The site on YdeE, a predicted AraC-type transcriptional regulator, mixes aromatic and aliphatic side chains with glutamines, charged groups and exposed backbone. A binder has to cover the nonpolar parts without stranding polar groups away from water. Here the candidate is a minibinder of 74 residues that lays two helices against the site. Nothing is tested at the bench: all structures and effects on binding come from computation.

Target sequence: MTMHYDLVTMEPVTIAGITLRTDNSEAGMQKIQQHWGQFFQQGVTAKVARAVDPAIYEAYFDYESDANGAYTLMLGNRVPSGEDVPAGLHQVTLPAATYAKFTIDDPRAIRQAWEHIWSRADLQRTYSGDFEVIGEKSADIYVAVQQ

Starting binder: RKEEKEKELEFLEKMKKFFFKLYEYFFEFEKYIYENDDENSPEARIFLEEIVGFLKFILIRIEQALQKLRKKEE

The predicted pose of the binder on its target:
Amino acid sequence: MTMHYDLVTMEPVTIAGITLRTDNSEAGMQKIQQHWGQFFQQGVTAKVARAVDPAIYEAYFDYESDANGAYTLMLGNRVPSGEDVPAGLHQVTLPAATYAKFTIDDPRAIRQAWEHIWSRADLQRTYSGDFEVIGEKSADIYVAVQQ
Amino acid sequence: RKEEKEKELEFLEKMKKFFFKLYEYFFEFEKYIYENDDENSPEARIFLEEIVGFLKFILIRIEQALQKLRKKEE
Repeated sequence: MTMHYDLVTMEPVTIAGITLRTDNSEAGMQKIQQHWGQFFQQGVTAKVARAVDPAIYEAYFDYESDANGAYTLMLGNRVPSGEDVPAGLHQVTLPAATYAKFTIDDPRAIRQAWEHIWSRADLQRTYSGDFEVIGEKSADIYVAVQQ
Repeated sequence: RKEEKEKELEFLEKMKKFFFKLYEYFFEFEKYIYENDDENSPEARIFLEEIVGFLKFILIRIEQALQKLRKKEE
């Protein structure tokens, strides 16, 4: 399937949630699965009272290098900038950036979308911070790219 | 009504607890297979990965429904 994307420029995005240091190895992917378990068990969404929308945000930041290196993953919700961090949670503000935005008609296809993204040599990724916006019937993947 | 929303929240919380127990169970089983580096059956590993992935998205849907109901109570 050929995936199309839109180039969008966004102001900073602030997310509150729980973090994990991991990578894209099989062991790292298993840590991500466990982190989703923690997300559900801790009731993270209920703790983010000032979420701007009901979507779940999965953010990737503080990359060591590129997709082959370590990064910090956050599961959480988007919040207004300047909000106090809820007790027991972390907060990240992804910088203003240009993104290749991939819209996926079914959130269950996010993994396949990432496999496509990893296979593309033309995106000129910056690794300043990437994120997924997971809705009920669709998801968007925002991949930071050079302008 | 407020009472109807409270009953719906309670039901969704029960659903969350039920599906989370399934998620934990199958995730631990998948982890066991992975850690033993066992090539008993590639199909079994794929099947477990699909079950865990499916349960994850059920839980995501439940969380989003809970979030919507909580916002309506403000």

Each step changes the binder and is compared with the template, the best design up to that point.

Step 1, Q64I, is predicted to boost binding. On the binder's second helix, Q64 hydrogen-bonds to the backbone of target I134 and G135 and rests against E136. Isoleucine gives up those bonds but packs against target I56, G135 and E136, while binder I60 gains contact with target I134. Nonpolar packing appears to be worth more here than the amide's bonds. Q64I enters the template.

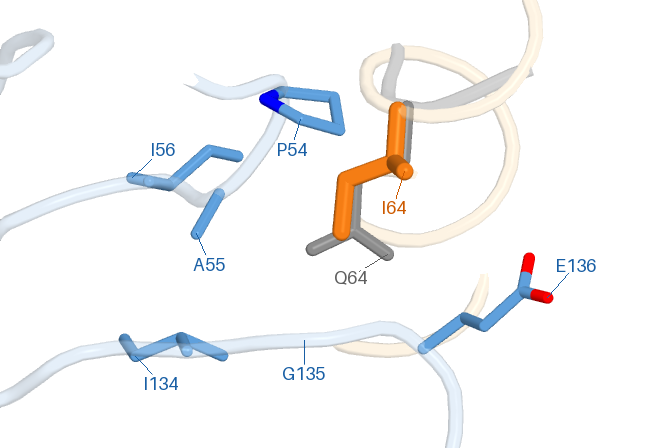
Q64I beside target I56, I134, G135 and E136, with the old side chain gray, the new one orange and target residues blue. Each close-up shows one of several predicted models, with close polar atoms joined by dashes; the text counts only contacts that most of the models share.

Step 2, V52P + I64Y, is expected to hurt badly. Binder V52 lies against target Q33, which proline only grazes. Y64 reaches target P54 and bonds to the I134 backbone but leaves I56, and binder E63 loses both its contact with target F40 and its hydrogen bond to target T45. Proline may distort the second helix, or the ring may be too bulky; the pair cannot tell us which.

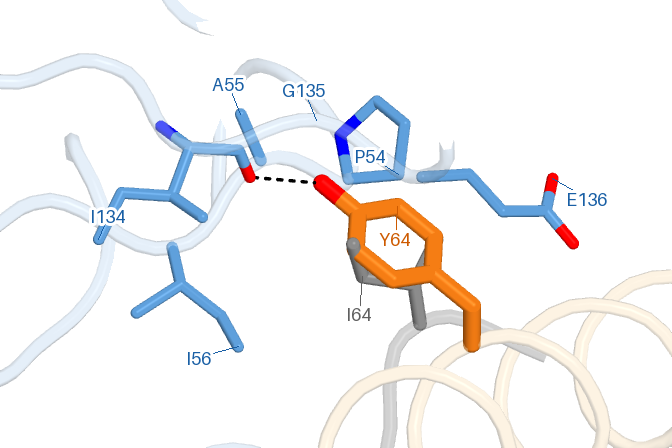
I64Y among target P54, I56, I134, G135 and E136.

Step 3, I60V, is predicted to be neutral. The shorter side chain still meets target W36, F40 and I56 and loses only I134, so that extra reach seems dispensable. The template keeps isoleucine.

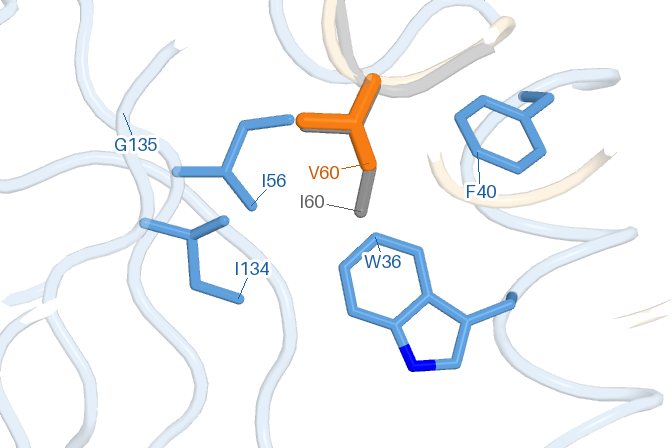
I60V with target W36, F40, I56 and I134.

In step 4, F57Y leaves predicted binding about level. Binder F57 sits against target P107, R108 and I110. Tyrosine trades the I110 contact for a hydrogen bond to the target E136 backbone, apparently an even exchange, and is not kept.

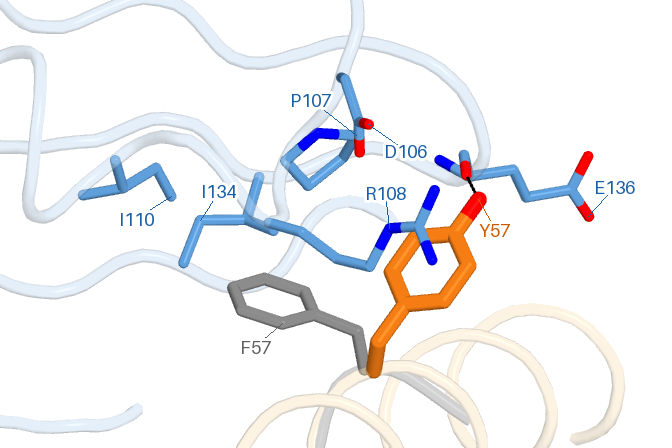
F57Y near target P107, R108, I110 and E136.

Step 5, E74Q, is expected neither to help nor to hurt. The binder's C-terminal residue only brushes target A49, with or without its side-chain charge. The template stands.

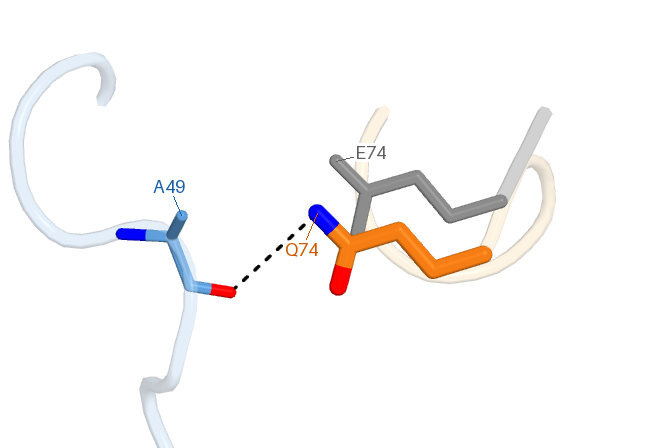
E74Q next to target A49.

Step 6, L59F, is predicted to diminish binding sharply. Both leucine and phenylalanine pack against target F40, but with the ring in place, K16 on the binder's first helix loses its hydrogen bond to the F40 backbone. The larger side chain may disturb how the helices sit around F40. Leucine stays.

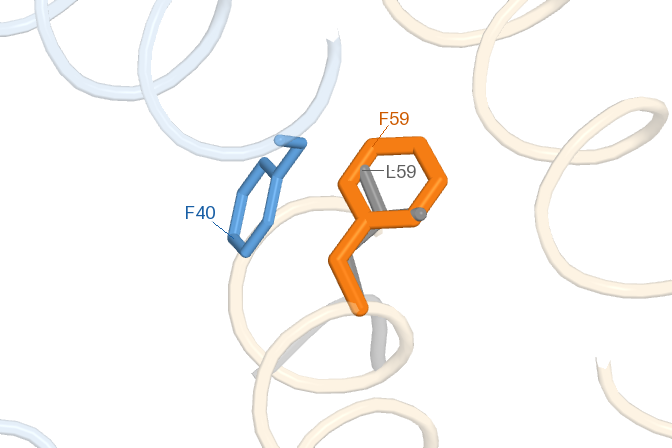
L59F against target F40.

For step 7, E74G, the predicted effect is neutral. Glycine drops the faint contact with target A49, and binder K56 slips off target F40 at no evident cost. The terminal side chain seems to matter little, and the template is unchanged.

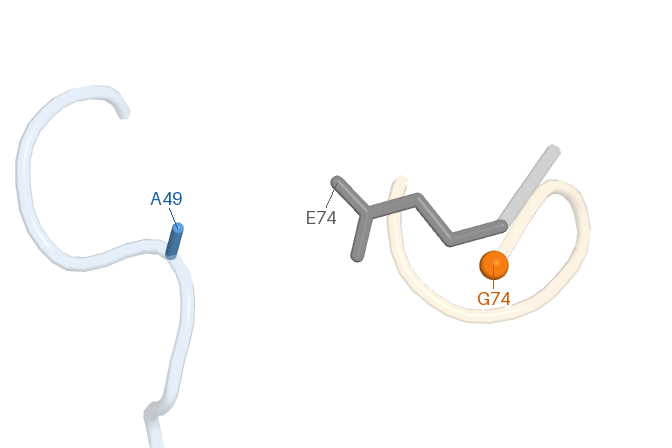
E74G near target A49.

Step 8, L59R + I64V, is predicted to be strongly deleterious. R59 still lies on target F40, and V64 keeps isoleucine's partners while adding target P54. However, binder K16 again loses its bond to F40, and binder R70 leaves target A46. A long, charged residue replacing leucine is a plausible cause, though valine may share the blame.

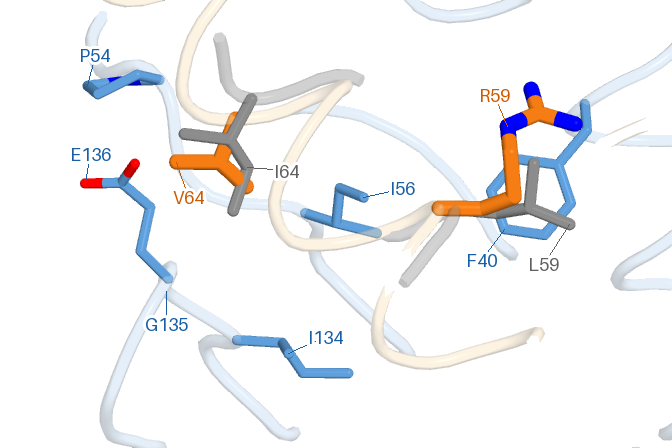
I64V and L59R with target F40, P54, I56, G135 and E136.

Step 9, F57V, makes little predicted difference. Valine retains target P107 and R108 but not I110, and binder R61 gains a hydrogen bond to the target E136 backbone. An aromatic ring looks optional here, though the template retains it.

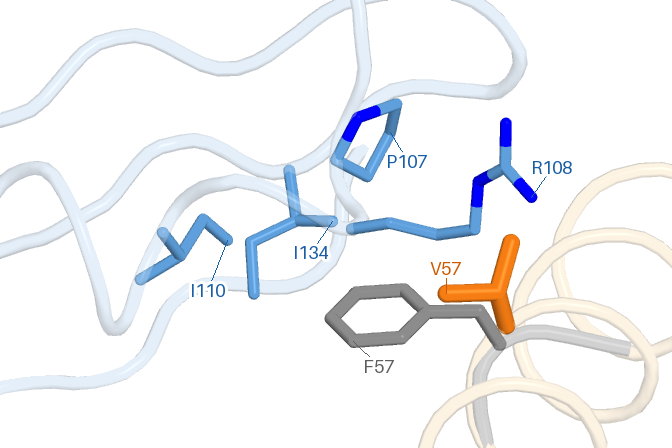
F57V facing target P107, R108 and I110.

Step 10, Y34F, is predicted to be neutral. On the binder's first helix, either ring packs against target E26 and Q30, suggesting that the hydroxyl adds little. The change is not adopted.

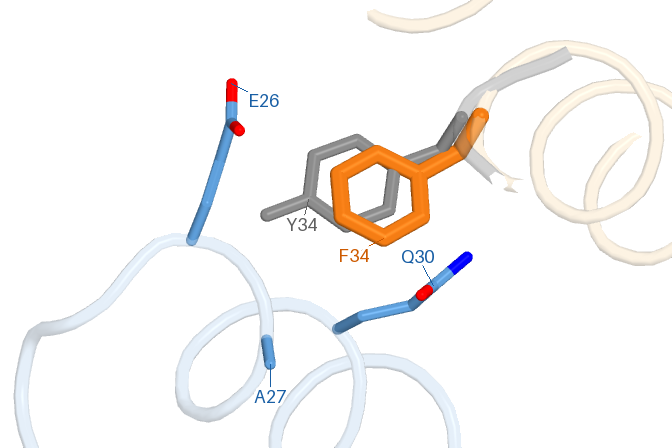
Y34F beside target E26 and Q30.

Step 11, E63I + I64V, is expected to hurt. Binder E63 touches target F40 and hydrogen-bonds to T45; isoleucine packs against both and against target I56, but cannot form the bond. V64 exchanges target G135 for P54, while binder K16 loses its bond to target F40 and binder R70 leaves target A46. The added packing may not repay the lost polar contacts, but neither change is isolated.

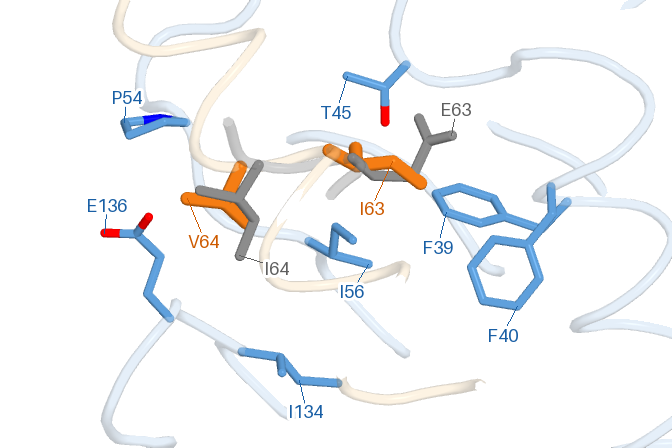
I64V and E63I with target F40, T45, P54, I56 and E136.

Step 12, E35K + P42E, has no appreciable predicted effect. These binder positions, one on each helix, make no lasting contact with the target before or after, which probably explains why their charges can shift freely. Neither change is kept.

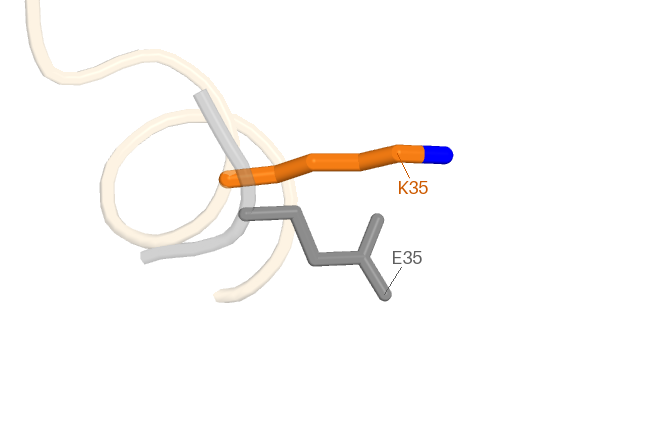
E35K, with no target residue close enough to be drawn.

In step 13, L59Q + I64N is predicted to diminish binding greatly. Q59 stays on target F40, but N64 only skims the target patch around I56, G135 and E136 that isoleucine packs against. Binder E63 also loses its bond to target T45, although binder R61 gains a salt bridge to target E136. Both changes put an amide in place of a hydrocarbon, so weaker nonpolar packing is a likely reason.

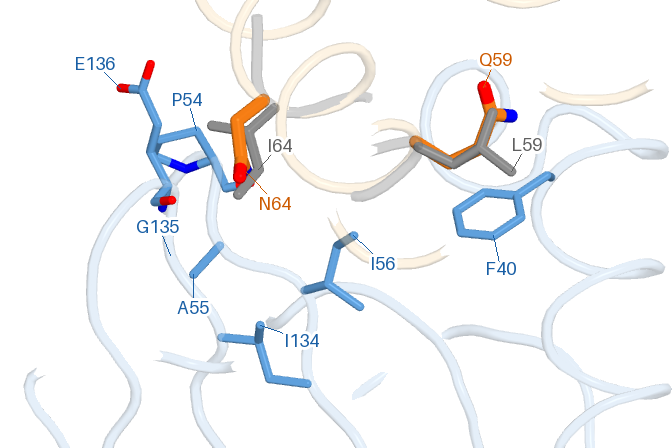
I64N and L59Q with target F40, P54, I56, G135 and E136.

Step 14, F54Y, is expected to be neutral. Binder F54 is barely within reach of target R108, and tyrosine packs against it more fully. This peripheral contact seems to add little, so the template stands.

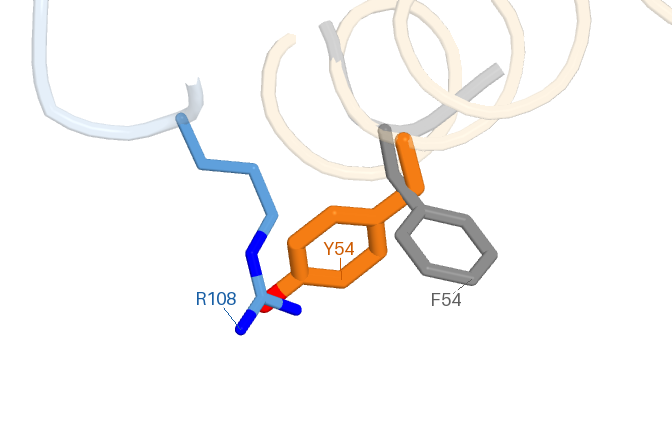
F54Y alongside target R108.

Step 15, Y34V + Q67I, is predicted to be beneficial. Valine largely withdraws from target E26 and Q30. On the second helix, I67 keeps glutamine's contact with target P54 and adds T45. Nearby, binder E63 now packs on target T45 and binder I64 on target P54, while binder I60 leaves target I56. Better nonpolar coverage of T45 and P54 is a reasonable explanation, though neither change is tried alone. Both join the template.

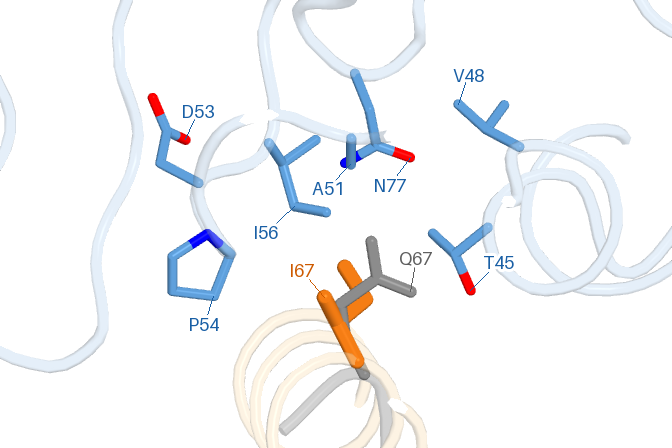
Q67I near target T45, P54 and I56.

Step 16, Y23T + K56D, is expected to hurt severely. Binder Y23 hydrogen-bonds to the target Q33 backbone and covers G37; threonine has no stable contact at all. Binder K56 lies along target W36 and F40, whereas aspartate hardly reaches F40. Binder F27 also loses target Q30. Both replacements are probably too short, and aspartate brings a carboxylate toward aromatic rings, but their separate costs are unknown.

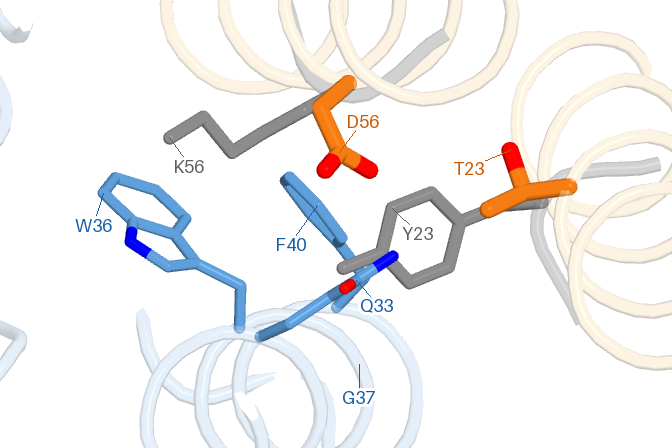
K56D and Y23T with target Q33, W36, G37 and F40.

Step 17, G53N + K56L, is predicted to leave binding much as it is. Binder N53 grazes target R108, where glycine has no steady partner. L56 preserves the packing on target W36 and F40, while binder I60 shifts from F40 to target I56. This suggests that lysine contributes through its hydrocarbon stem more than its charge. The template does not change.

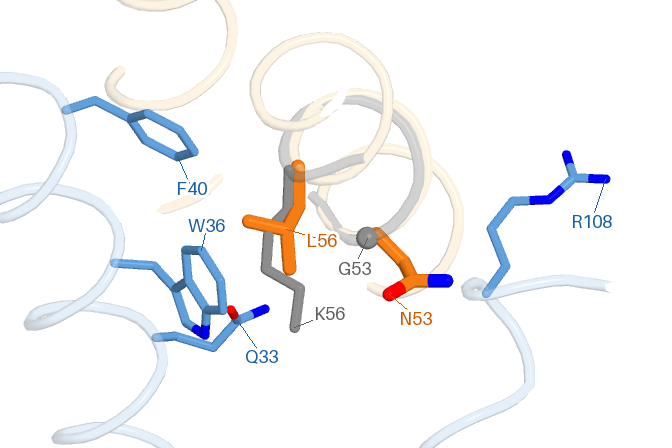
K56L and G53N with target W36, F40 and R108.

For step 18, E63K, the prediction is a large loss of binding. Lysine abandons the packing on target F40 and T45 and the hydrogen bond to T45, instead bonding to the target F39 backbone and touching F39 and I56. Binder K16 comes off target F40, and binder I64 off target P54. Glutamate, which can accept a bond from the threonine hydroxyl, seems to help hold this region in register, and it stays.

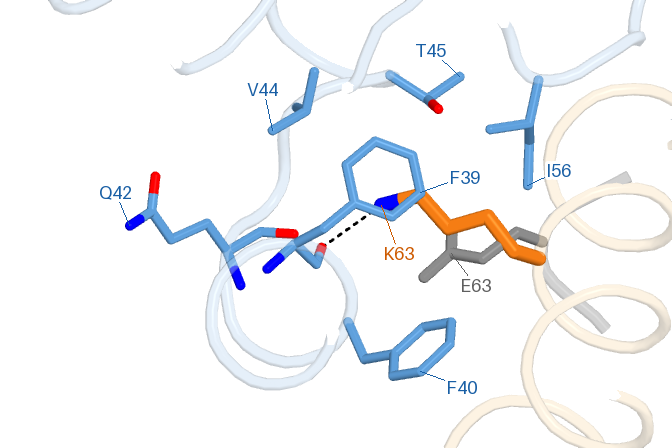
E63K among target F39, F40, T45 and I56.

Step 19 tries I60V on the current template and is predicted to be neutral again. Valine holds target W36 and F40 and lets go of I134, supporting the view that the aromatic contacts matter more. Isoleucine remains.

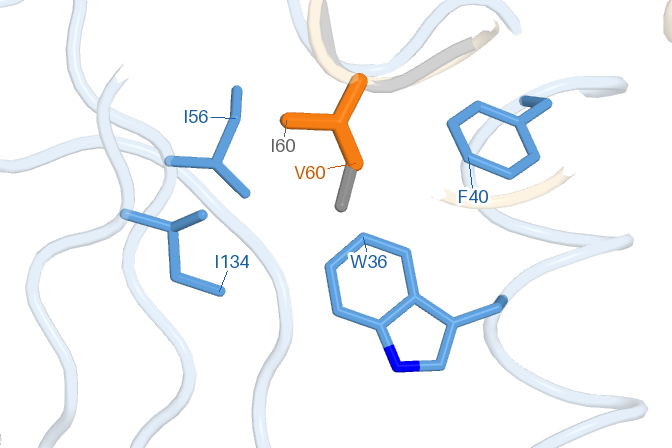
I60V beside target W36, F40 and I134.

The best design overall is the template from step 15, carrying Y34V + Q64I + Q67I. It is predicted to bind far better than the starting design, and its interface is modelled with confidence.

Final binder: RKEEKEKELEFLEKMKKFFFKLYEYFFEFEKYIVENDDENSPEARIFLEEIVGFLKFILIRIEIALIKLRKKEE

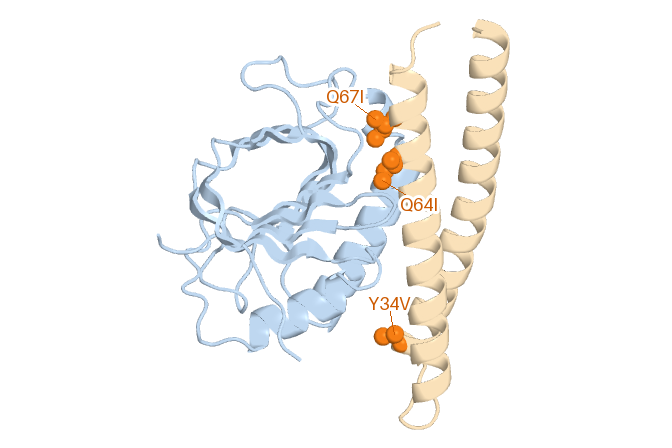
The whole final complex, with the target pale blue, the binder pale orange and the side chains that differ from the start as orange spheres.

The predictions favor a binder that surrounds target W36 and F40 with hydrocarbon of the right size: lysine or leucine at binder position 56, leucine at 59, and isoleucine or valine at 60. They favor isoleucine at 64 and, on the evidence of a paired change, at 67, together covering target T45, P54, I56 and the G135–E136 loop. Beside that packing, binder E63 should keep its bond to target T45, and binder K16 its bond to the target F40 backbone, which disappears in several of the poorer designs.

On the first helix, the favored design lays binder F20, Y23 and F27 along the target helix from Q30 to Q41. Binder R45 and K68 form salt bridges with target E26 and E136, though these two, like F20 and F27, are never varied. Binder positions 34, 35, 42, 53, 54, 57 and 74 appear to tolerate the replacements tried.

The clearest things to avoid are phenylalanine at binder 59 and lysine at 63, each predicted to be very costly alone. Paired changes also caution against proline at 52, polar residues at 59, short polar ones at 23 and 56, isoleucine at 63, and tyrosine, valine or asparagine in place of I64.